# Nanobody substitutions against a Dyella DUF4189 protein

Our target is a DUF4189 domain-containing protein from unclassified Dyella: MRYLSRWGSIATSNTTQKMGVSFGELSQSIAQRNAMERCASPDCRIDFTYRDQCVAVAWGATYSSMSSAMTVDEASAISMKRCRKKTSDCQIVYTECSPAEQVP

Our starting nanobody, numbered sequentially rather than by an antibody scheme, is: QVQLVESGGGLVQAGGSLRLSCAASGYIDGINAMGWYRQAPGKERELVAGIELRYGITYYADSVKGRFTISRDNAKNTVYLQMNSLKPEDTAVYYCAARDIFLFGIQYWGQGTQVTVSS

Co-folded model of the target and the binder:
């Protein structure tokens, strides 16, 4: 049994507050490129890249938090805790998983 | 491009219940989270309950936890807020909000629905 890593990434724009996301990609560079294209603004930048895990984004009044873990529940708890330390009105607004792919 | 229409507000006695509905229409493919905010006179708008639509992760403000339940009906593109054991302190205009994270990263707002809880 072999596992191939699968990557995800999140790009954001401060001026538009748009978010571009990718998951399940074959490499880090592909994940980052696809996230940047989907963010689709001149000031987009990569904020988070992960592999073989799940991501959760918490968005609050003045701060956002991104964390990864092996499950959505774990990633969500981490992101919410970090968001609540900094700001009010924190809510999970995005979750996704990019598990490693089992191959023969 | 997204319209949100709230309904279900009204006048209710303390201890009563109301169910708010928020129907989303328009270009909704990118909507990944929805929630309910409220604003009482002279106060800032605050998040009351939220739901992430892909995995169903929910949030509740401490002041409503155990009394309010957010839920969704994906077939109707609608979210609900079941409000039980209502208190006079819950009196506010309740707003539905939705967030698109794939195309625009924009939060949309409904027009609001009044909830009044009398003693």
């Amino acid at each position: 049994m072999r596992y191939l890593s699968r990557w995800g990434s999140i790009a954001t724009s401060n001026t538009t507050q748009k978010m571009g996301v990718s998951f399940g990609e074959l490499s880090q560079s592909i994940a980052q490129r696809n996230a940047m294209e989907r963010c689709a603004s001149p000031d987009c930048r990569i904020d988070f890249t992960y592999r073989d895990q799940c991501v959760a984004v918490a968005w609050g009044a003045t701060y956002s938090s991104m964390s990864s873990a092996m499950t959505v529940d774990e990633a969500s708890a981490i992101s919410m805790k970090r968001c609540r330390k900094k700001t009010s009105d924190c809510q999970i607004v995005y979750t996704e998983c990019s598990p490693a792919e089992q191959v023969p | 491009q997204v319209q949100l229409v709230e309904s279900g507000g009204g006048l209710v006695q303390a201890g009563g219940s109301l169910r708010l509905s928020c129907a989303a229409s328009g270009y909704i493919d990118g909507i990944n989270a929805m929630g309910w905010y409220r604003q009482a006179p002279g106060k800032e708008r605050e998040l009351v309950a939220g739901i992430e639509l892909r995995y169903g992760i929910t949030y509740y403000a401490d002041s409503v936890k155990g009394r309010f339940t957010i839920s969704r009906d994906n077939a109707k593109n609608t979210v609900y807020l079941q409000m039980n054991s209502l208190k006079p302190e819950d009196t506010a205009v309740y707003y539905c909000a939705a967030r698109d994270i794939f195309l625009f990263g924009i939060q949309y707002w409904g027009q609001g629905t009044q909830v009044t809880v009398s003693s």

Every structure and every change in binding we discuss is predicted by a computer model, not measured.

## Tyr55His

We begin in the binder's CDR2 with Tyr55His. We can't say what the tyrosine touches, because the starting design has no reliable placement on the target.

The substitution is computed to be favorable, and this variant becomes the parent, the design we build on and compare against. His55 rests against target Val72, Thr95 and Glu96 and hydrogen-bonds to Thr95. A compact polar ring probably suits this partly polar spot.

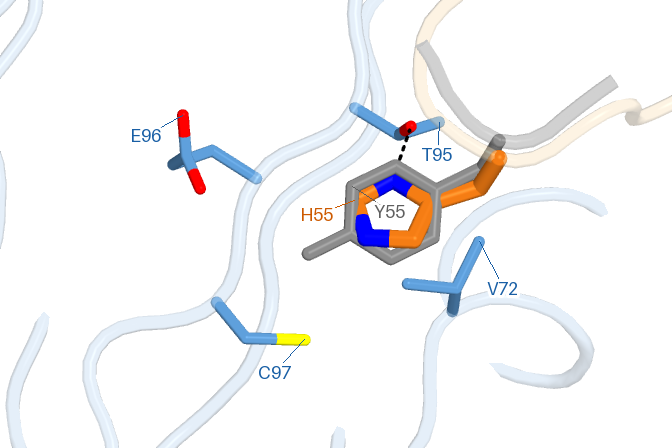
Tyr55His, with the old side chain in gray, the new one in orange, and target Val72, Thr95, Glu96 and Cys97 in blue. The close-ups each come from a single predicted structure, whose polar contacts are dashed; the text goes by what most predictions agree on, which may be fewer bonds.

## Leu103His

In CDR3, Leu103His replaces a leucine that lies against target Lys18.

The modelled interaction gets much stronger, and we keep the histidine. It only grazes Lys18, so the benefit may come from changes elsewhere. Binder Tyr37 and Tyr59 now reach target Gln91, and Ile57 reaches target Asp73, although other contacts go, including the backbone hydrogen bond from binder Met34 to Gln91.

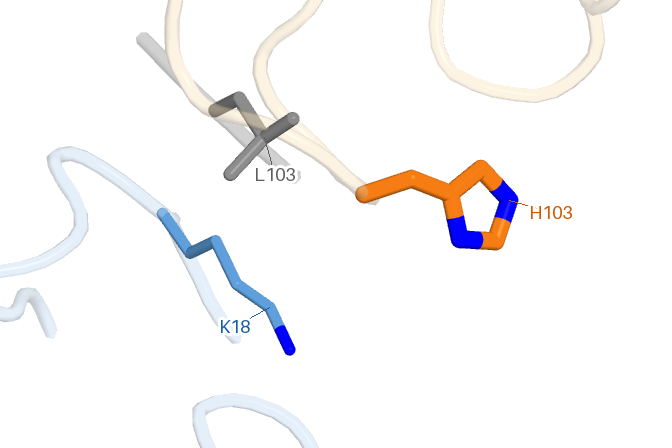
Leu103His beside target Lys18, with the old binder laid onto the new pose.

## His103Asp

His103Asp puts a negative charge where the histidine brushes target Lys18.

This variant ranks far lower. You might expect a salt bridge, but Asp103 only skims target Thr16, Gln17 and Lys18. CDR3 forms new backbone hydrogen bonds, while the contacts just gained by binder Tyr37, Ile57 and Tyr59 disappear. That wider rearrangement may be the cost.

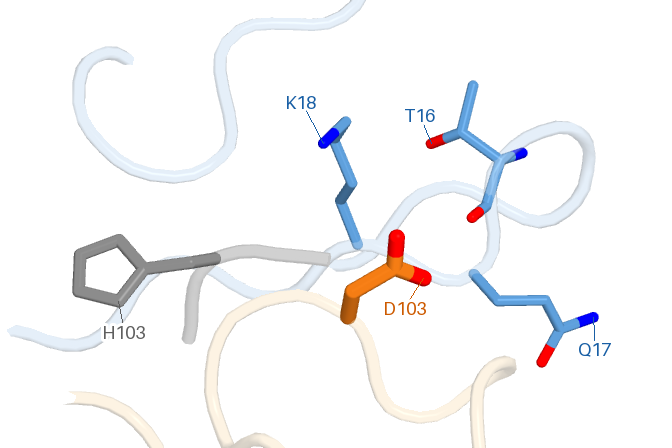
His103Asp near target Thr16, Gln17 and Lys18, with the old binder laid onto the new pose.

## Phe104Asp

Next door, Phe104Asp replaces a ring in marginal contact with target Thr16 and Lys18.

The change is computed to be unfavorable. Aspartate is just as peripheral, so local contacts explain little. Binder Met34 regains its bond to target Gln91, but Tyr37, Ile57 and Tyr59 each give up a contact, perhaps a poor exchange.

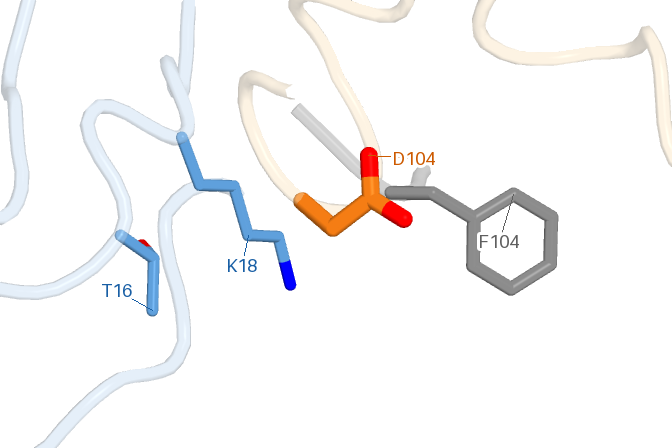
Phe104Asp near target Thr16 and Lys18.

## Phe102Tyr

Phe102Tyr adds a hydroxyl to a CDR3 ring that nestles against target Val21 and Tyr94.

The modelled interaction gets weaker. Tyr102 leaves both partners and merely brushes target Lys18 and Met19. Binder Ile101 loses its backbone bond to Met19, although Phe104 finds new packing. The Val21 and Tyr94 patch seems to prefer a wholly nonpolar ring.

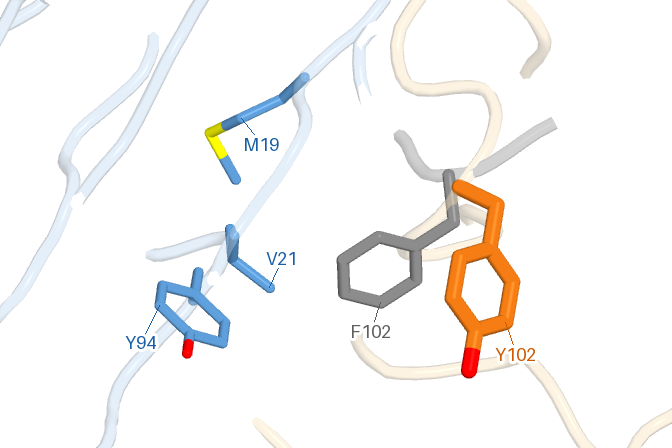
Phe102Tyr with target Met19, Val21 and Tyr94.

## Arg54Gln

Back in CDR2, Arg54Gln changes an arginine that leans on target Tyr94, hydrogen-bonds to the Thr95 backbone and forms a salt bridge with Glu96.

Glutamine ranks lower. It keeps the backbone bond and hydrogen-bonds to Glu96, but the salt bridge and Tyr94 packing are gone. Arginine's charge and reach both plausibly matter.

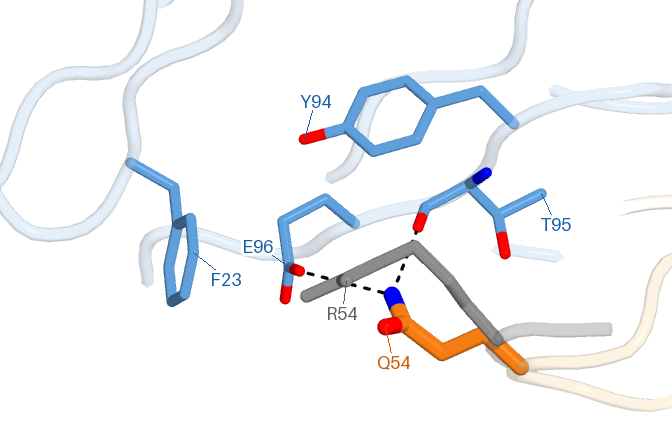
Arg54Gln with target Phe23, Tyr94, Thr95 and Glu96.

## Ile101Leu

Ile101Leu moves a side-chain branch in CDR3. The isoleucine touches target Val93 and shares a backbone-to-backbone hydrogen bond with Met19.

This is computed to be unfavorable. Leu101 meets target Tyr94 instead, while binder Phe102 takes over the Met19 bond and leaves target Val21 and Tyr94. The loop appears to slip by one residue, displacing a useful ring.

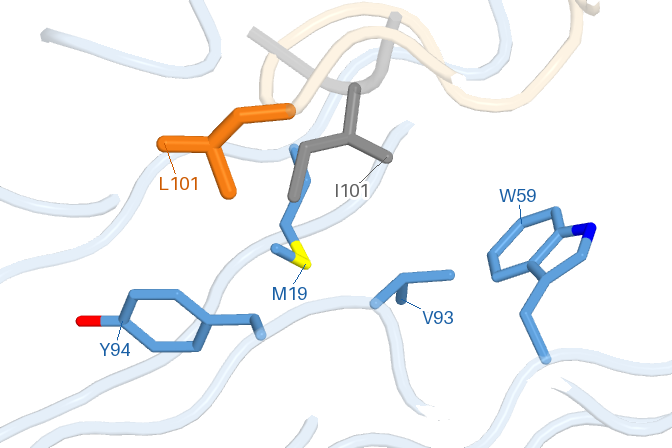
Ile101Leu among target Met19, Trp59, Val93 and Tyr94.

## Tyr59Asn/Phe104Asp

Now we have a pair, Tyr59Asn/Phe104Asp. In CDR2, Tyr59 contacts target Met80, Gln91 and Ile92 and hydrogen-bonds to the Ile92 backbone. Phe104 skirts target Thr16 and Lys18.

The pair ranks higher and becomes the parent. Asn59 keeps the Met80 contact and the Ile92 bond, while Asp104 stays peripheral. Target Gln91 now bonds to the backbone of binder Met34 instead of to Tyr37 and Arg99.

Since Phe104Asp alone ranks lower, Tyr59Asn makes the difference, at least alongside Asp104. Perhaps the smaller side chain fits more easily while making the same bond.

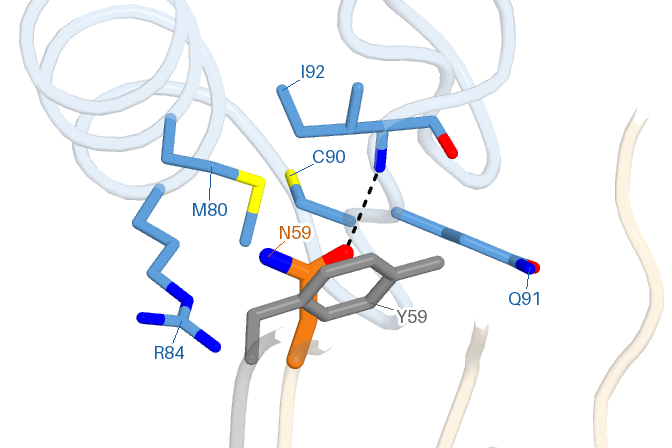
Tyr59Asn with target Met80, Arg84, Gln91 and Ile92.

## Ala33Leu/Ile51Leu

Ala33Leu/Ile51Leu alters two loops. Ala33 in CDR1 sits against target Val93, and Ile51 in CDR2 just reaches target Gln91.

The modelled interaction gets much weaker. Leu33 still meets Val93, but Leu51 has no lasting partner. Binder Met34 loses its Gln91 bond, and Glu52 loses its hold on target Tyr94 and the Thr95 backbone. Extra bulk at 33 might push the strand away, but we can't separate the two substitutions.

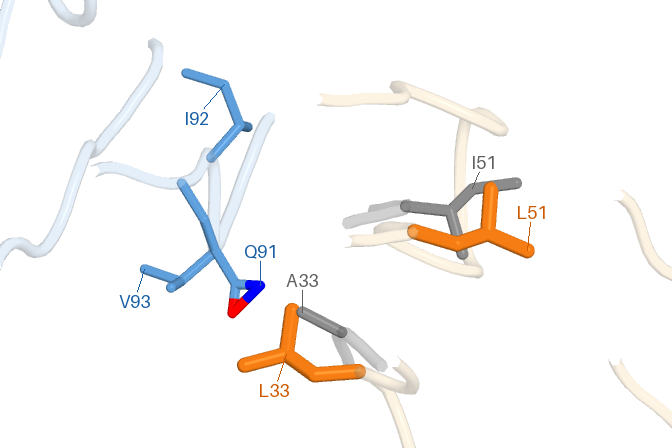
Ala33Leu/Ile51Leu beside target Gln91, Ile92 and Val93.

## Asn59Arg

Asn59Arg puts a long, charged side chain where asparagine touches target Met80 and bonds to the Ile92 backbone.

The variant ranks lower. Arg59 still reaches Met80, but the hydrogen bond is missing. That loss likely outweighs the packing that binder Ile101 gains with target Val93 and Tyr94.

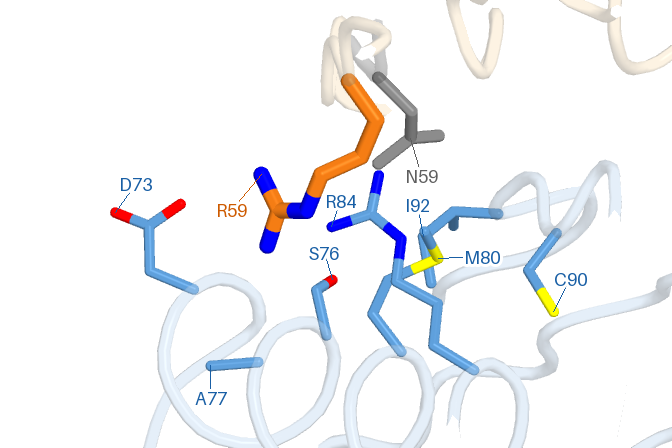
Asn59Arg with target residues including Asp73, Met80, Arg84 and Ile92.

## Asn32Asp

In CDR1, Asn32Asp changes an amide that hydrogen-bonds to the backbone of target Val93.

It is computed to be strongly unfavorable, and the binder can no longer be placed with confidence. We have no new contacts to trust, but chemistry offers a guess: an asparagine side chain can donate a hydrogen bond to a backbone carbonyl, and a charged aspartate cannot.

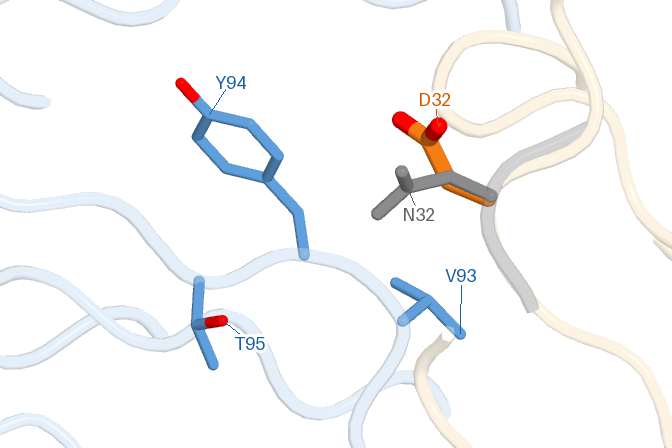
Asn32Asp near target Val93, Tyr94 and Thr95, with the variant laid onto the parent's pose.

## Gly105Ile

Gly105Ile adds a branched side chain where CDR3 passes lightly over target Thr16, Gln17 and Lys18.

Here the modelled interaction gets weaker. Ile105 finds no consistent partner, although binder Arg99, Ile101 and Ile106 gain contacts. The contacts don't explain the drop well; the loop may need glycine's flexibility.

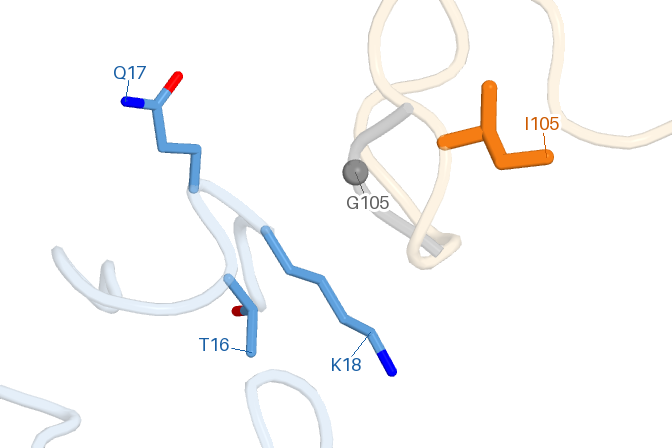
Gly105Ile near target Thr16, Gln17 and Lys18.

## Ile57Leu

Ile57Leu reshapes a CDR2 side chain that rests on target Ile92.

Leucine ranks lower. It contacts Val72 on a target helix instead, and binder Asn59 loses its Ile92 hydrogen bond while picking up target Gln91. Giving up both links to Ile92 is the likely cost.

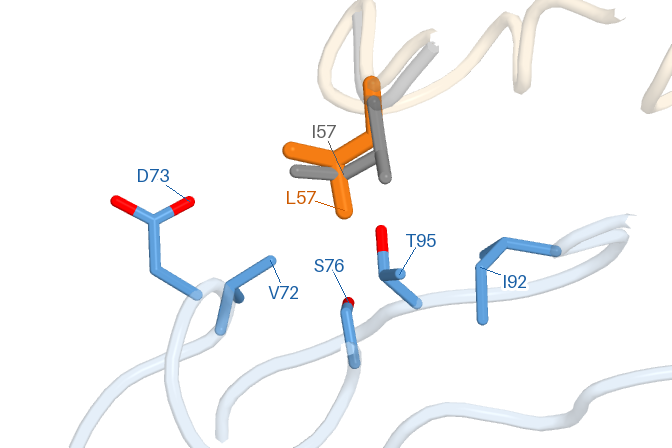
Ile57Leu with target Val72, Asp73, Ser76, Ile92 and Thr95.

## His55Tyr/Ile101Val

His55Tyr/Ile101Val restores one starting residue and shortens another side chain. His55 touches target Val72, Thr95 and Glu96, bonding to Thr95. In this parent, Ile101 lies against target Met19 and pairs with its backbone.

Together they are computed to be highly unfavorable. Val101 keeps both Met19 interactions and adds target Trp59. Tyr55 trades Glu96 for target Cys97 and lacks the Thr95 bond. That makes tyrosine the suspect, though this variant doesn't isolate it.

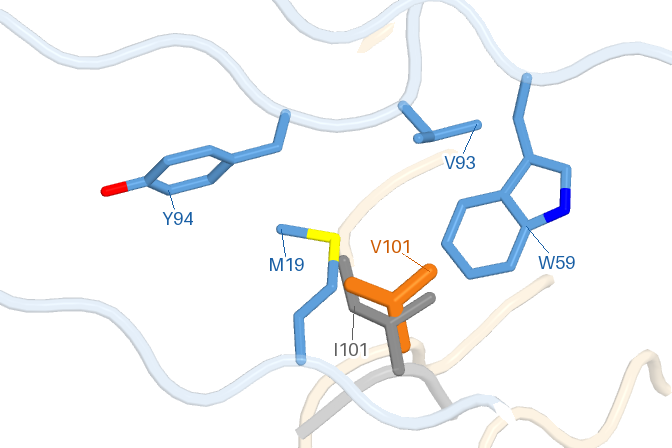
Ile101Val among target Met19, Trp59, Val93 and Tyr94.

## Arg54Tyr

With Arg54Tyr, an aromatic ring replaces the arginine that contacts target Tyr94 and pairs with the charge of Glu96.

The variant ranks far lower. Tyr54 keeps the Tyr94 contact but cannot form the salt bridge, and binder Arg99 leaves target Trp59. Both neutral replacements at 54 thus suggest that the positive charge matters.

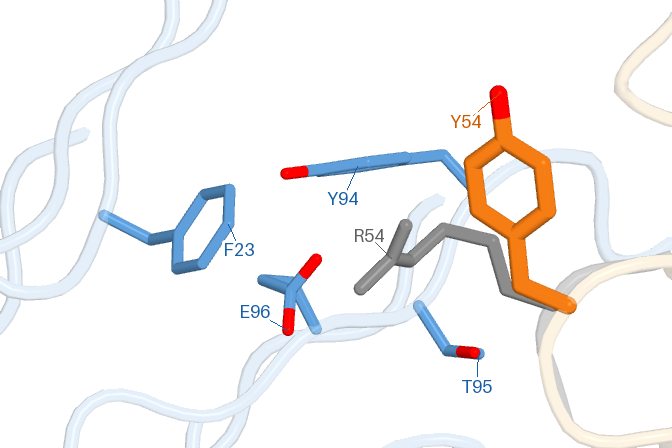
Arg54Tyr with target Phe23, Tyr94, Thr95 and Glu96.

## His55Tyr/Asp104Phe

His55Tyr/Asp104Phe brings back two starting residues. His55 bonds to target Thr95 beside Val72 and Glu96, while Asp104 hardly reaches target Thr16 and Lys18.

The modelled interaction gets weaker. Tyr55 again lacks the Thr95 bond. Phe104 now engages target Thr12, Met19 and Trp59 and pairs with the Gln17 backbone, but binder Ile101 loses its Met19 bond and Phe102 leaves target Val21 and Tyr94. Either loop could be responsible.

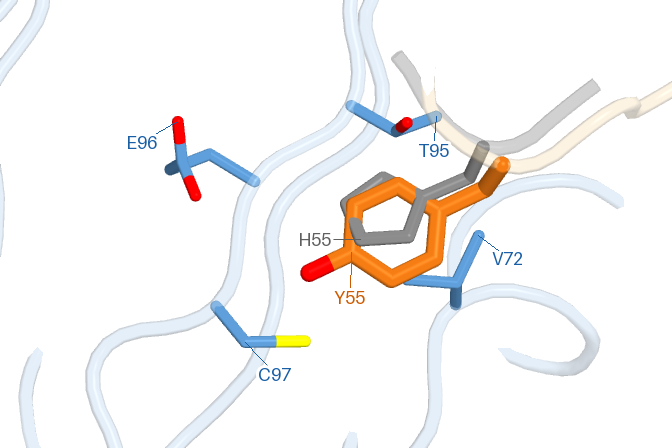
His55Tyr with target Val72, Thr95, Glu96 and Cys97.

## His103Asp alongside Asn59 and Asp104

We return to His103Asp, now in a parent carrying Asn59 and Asp104. The histidine still only grazes target Lys18.

The variant ranks about the same, so the parent stays. Aspartate grazes Lys18 too, and no other contacts change. The earlier large penalty therefore seems to depend on the surrounding sequence and how the binder settles.

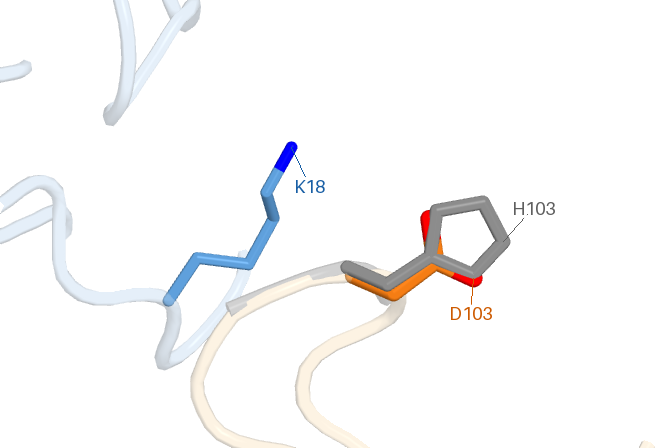
His103Asp beside target Lys18.

## Glu52Asn/His55Tyr

Glu52Asn/His55Tyr changes two CDR2 residues that hydrogen-bond to target Thr95. Glu52 lies along the strand from Ile92 to Thr95, bonding to both the threonine's backbone and side chain. His55 also touches target Val72 and Glu96.

The combination is computed to be very unfavorable, and its placement is too uncertain to read contacts from. Disturbing the bonds around Thr95 is a plausible cause, but we can't assign Glu52Asn its own share.

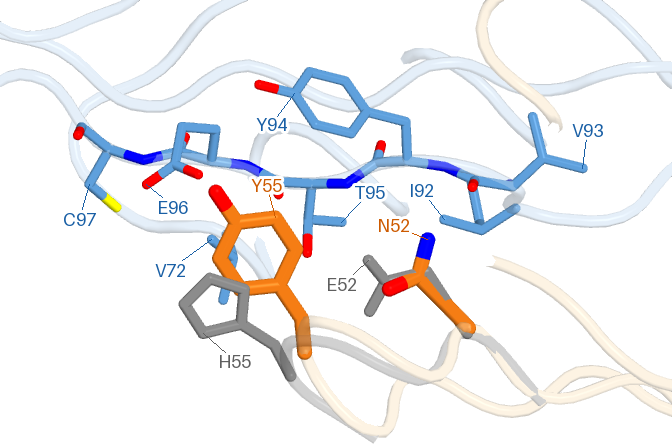
Glu52Asn/His55Tyr near target Val72 and Ile92 through Cys97, with the variant laid onto the parent's pose.

## Tyr55His/Tyr59Asn/Leu103His/Phe104Asp

The best design overall carries these four substitutions, ranks far higher than the start and has a confidently predicted interface.

Its sequence is: QVQLVESGGGLVQAGGSLRLSCAASGYIDGINAMGWYRQAPGKERELVAGIELRHGITNYADSVKGRFTISRDNAKNTVYLQMNSLKPEDTAVYYCAARDIFHDGIQYWGQGTQVTVSS

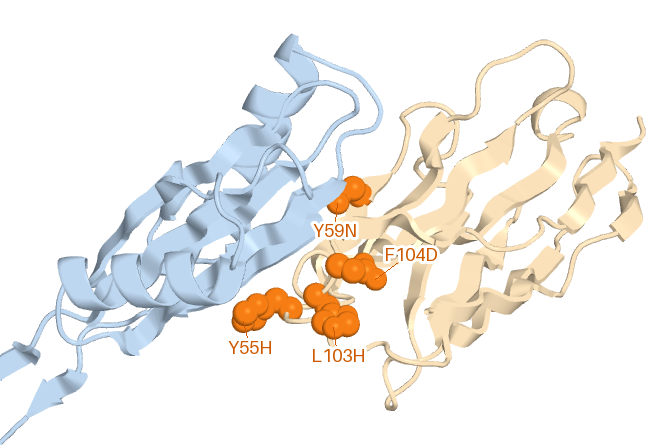
The whole complex, with the target in pale blue, the binder in pale orange and side chains that differ from the start as orange spheres.

So what does this target want? The predictions favor a binder that lines the target strand from Gln91 to Glu96 with polar partners. On the binder, that means an amide at 32 for the Val93 backbone, another at 59 for the Ile92 backbone, and a long positive side chain at 54 for Glu96. Around target Thr95, they favor histidine at 55 together with Glu52, though the glutamate is never changed alone.

They also favor particular nonpolar shapes: binder Ile57 against target Ile92, binder Ile101 along target Met19, and binder Phe102 against target Val21 and Tyr94. Binder positions 103 and 104 sit at the rim, where effects are harder to read from contacts, although histidine ranks well above leucine at 103.

The predictions argue against neutral residues at 54, aspartate at 32, tyrosine at 55 or 102, arginine at 59, bulk at 105, and leucines at 33 and 51 together. Even exchanging isoleucine for leucine at 57 or 101 weakens the modelled interaction, so look first at which hydrogen bonds and nonpolar contacts a substitution might displace.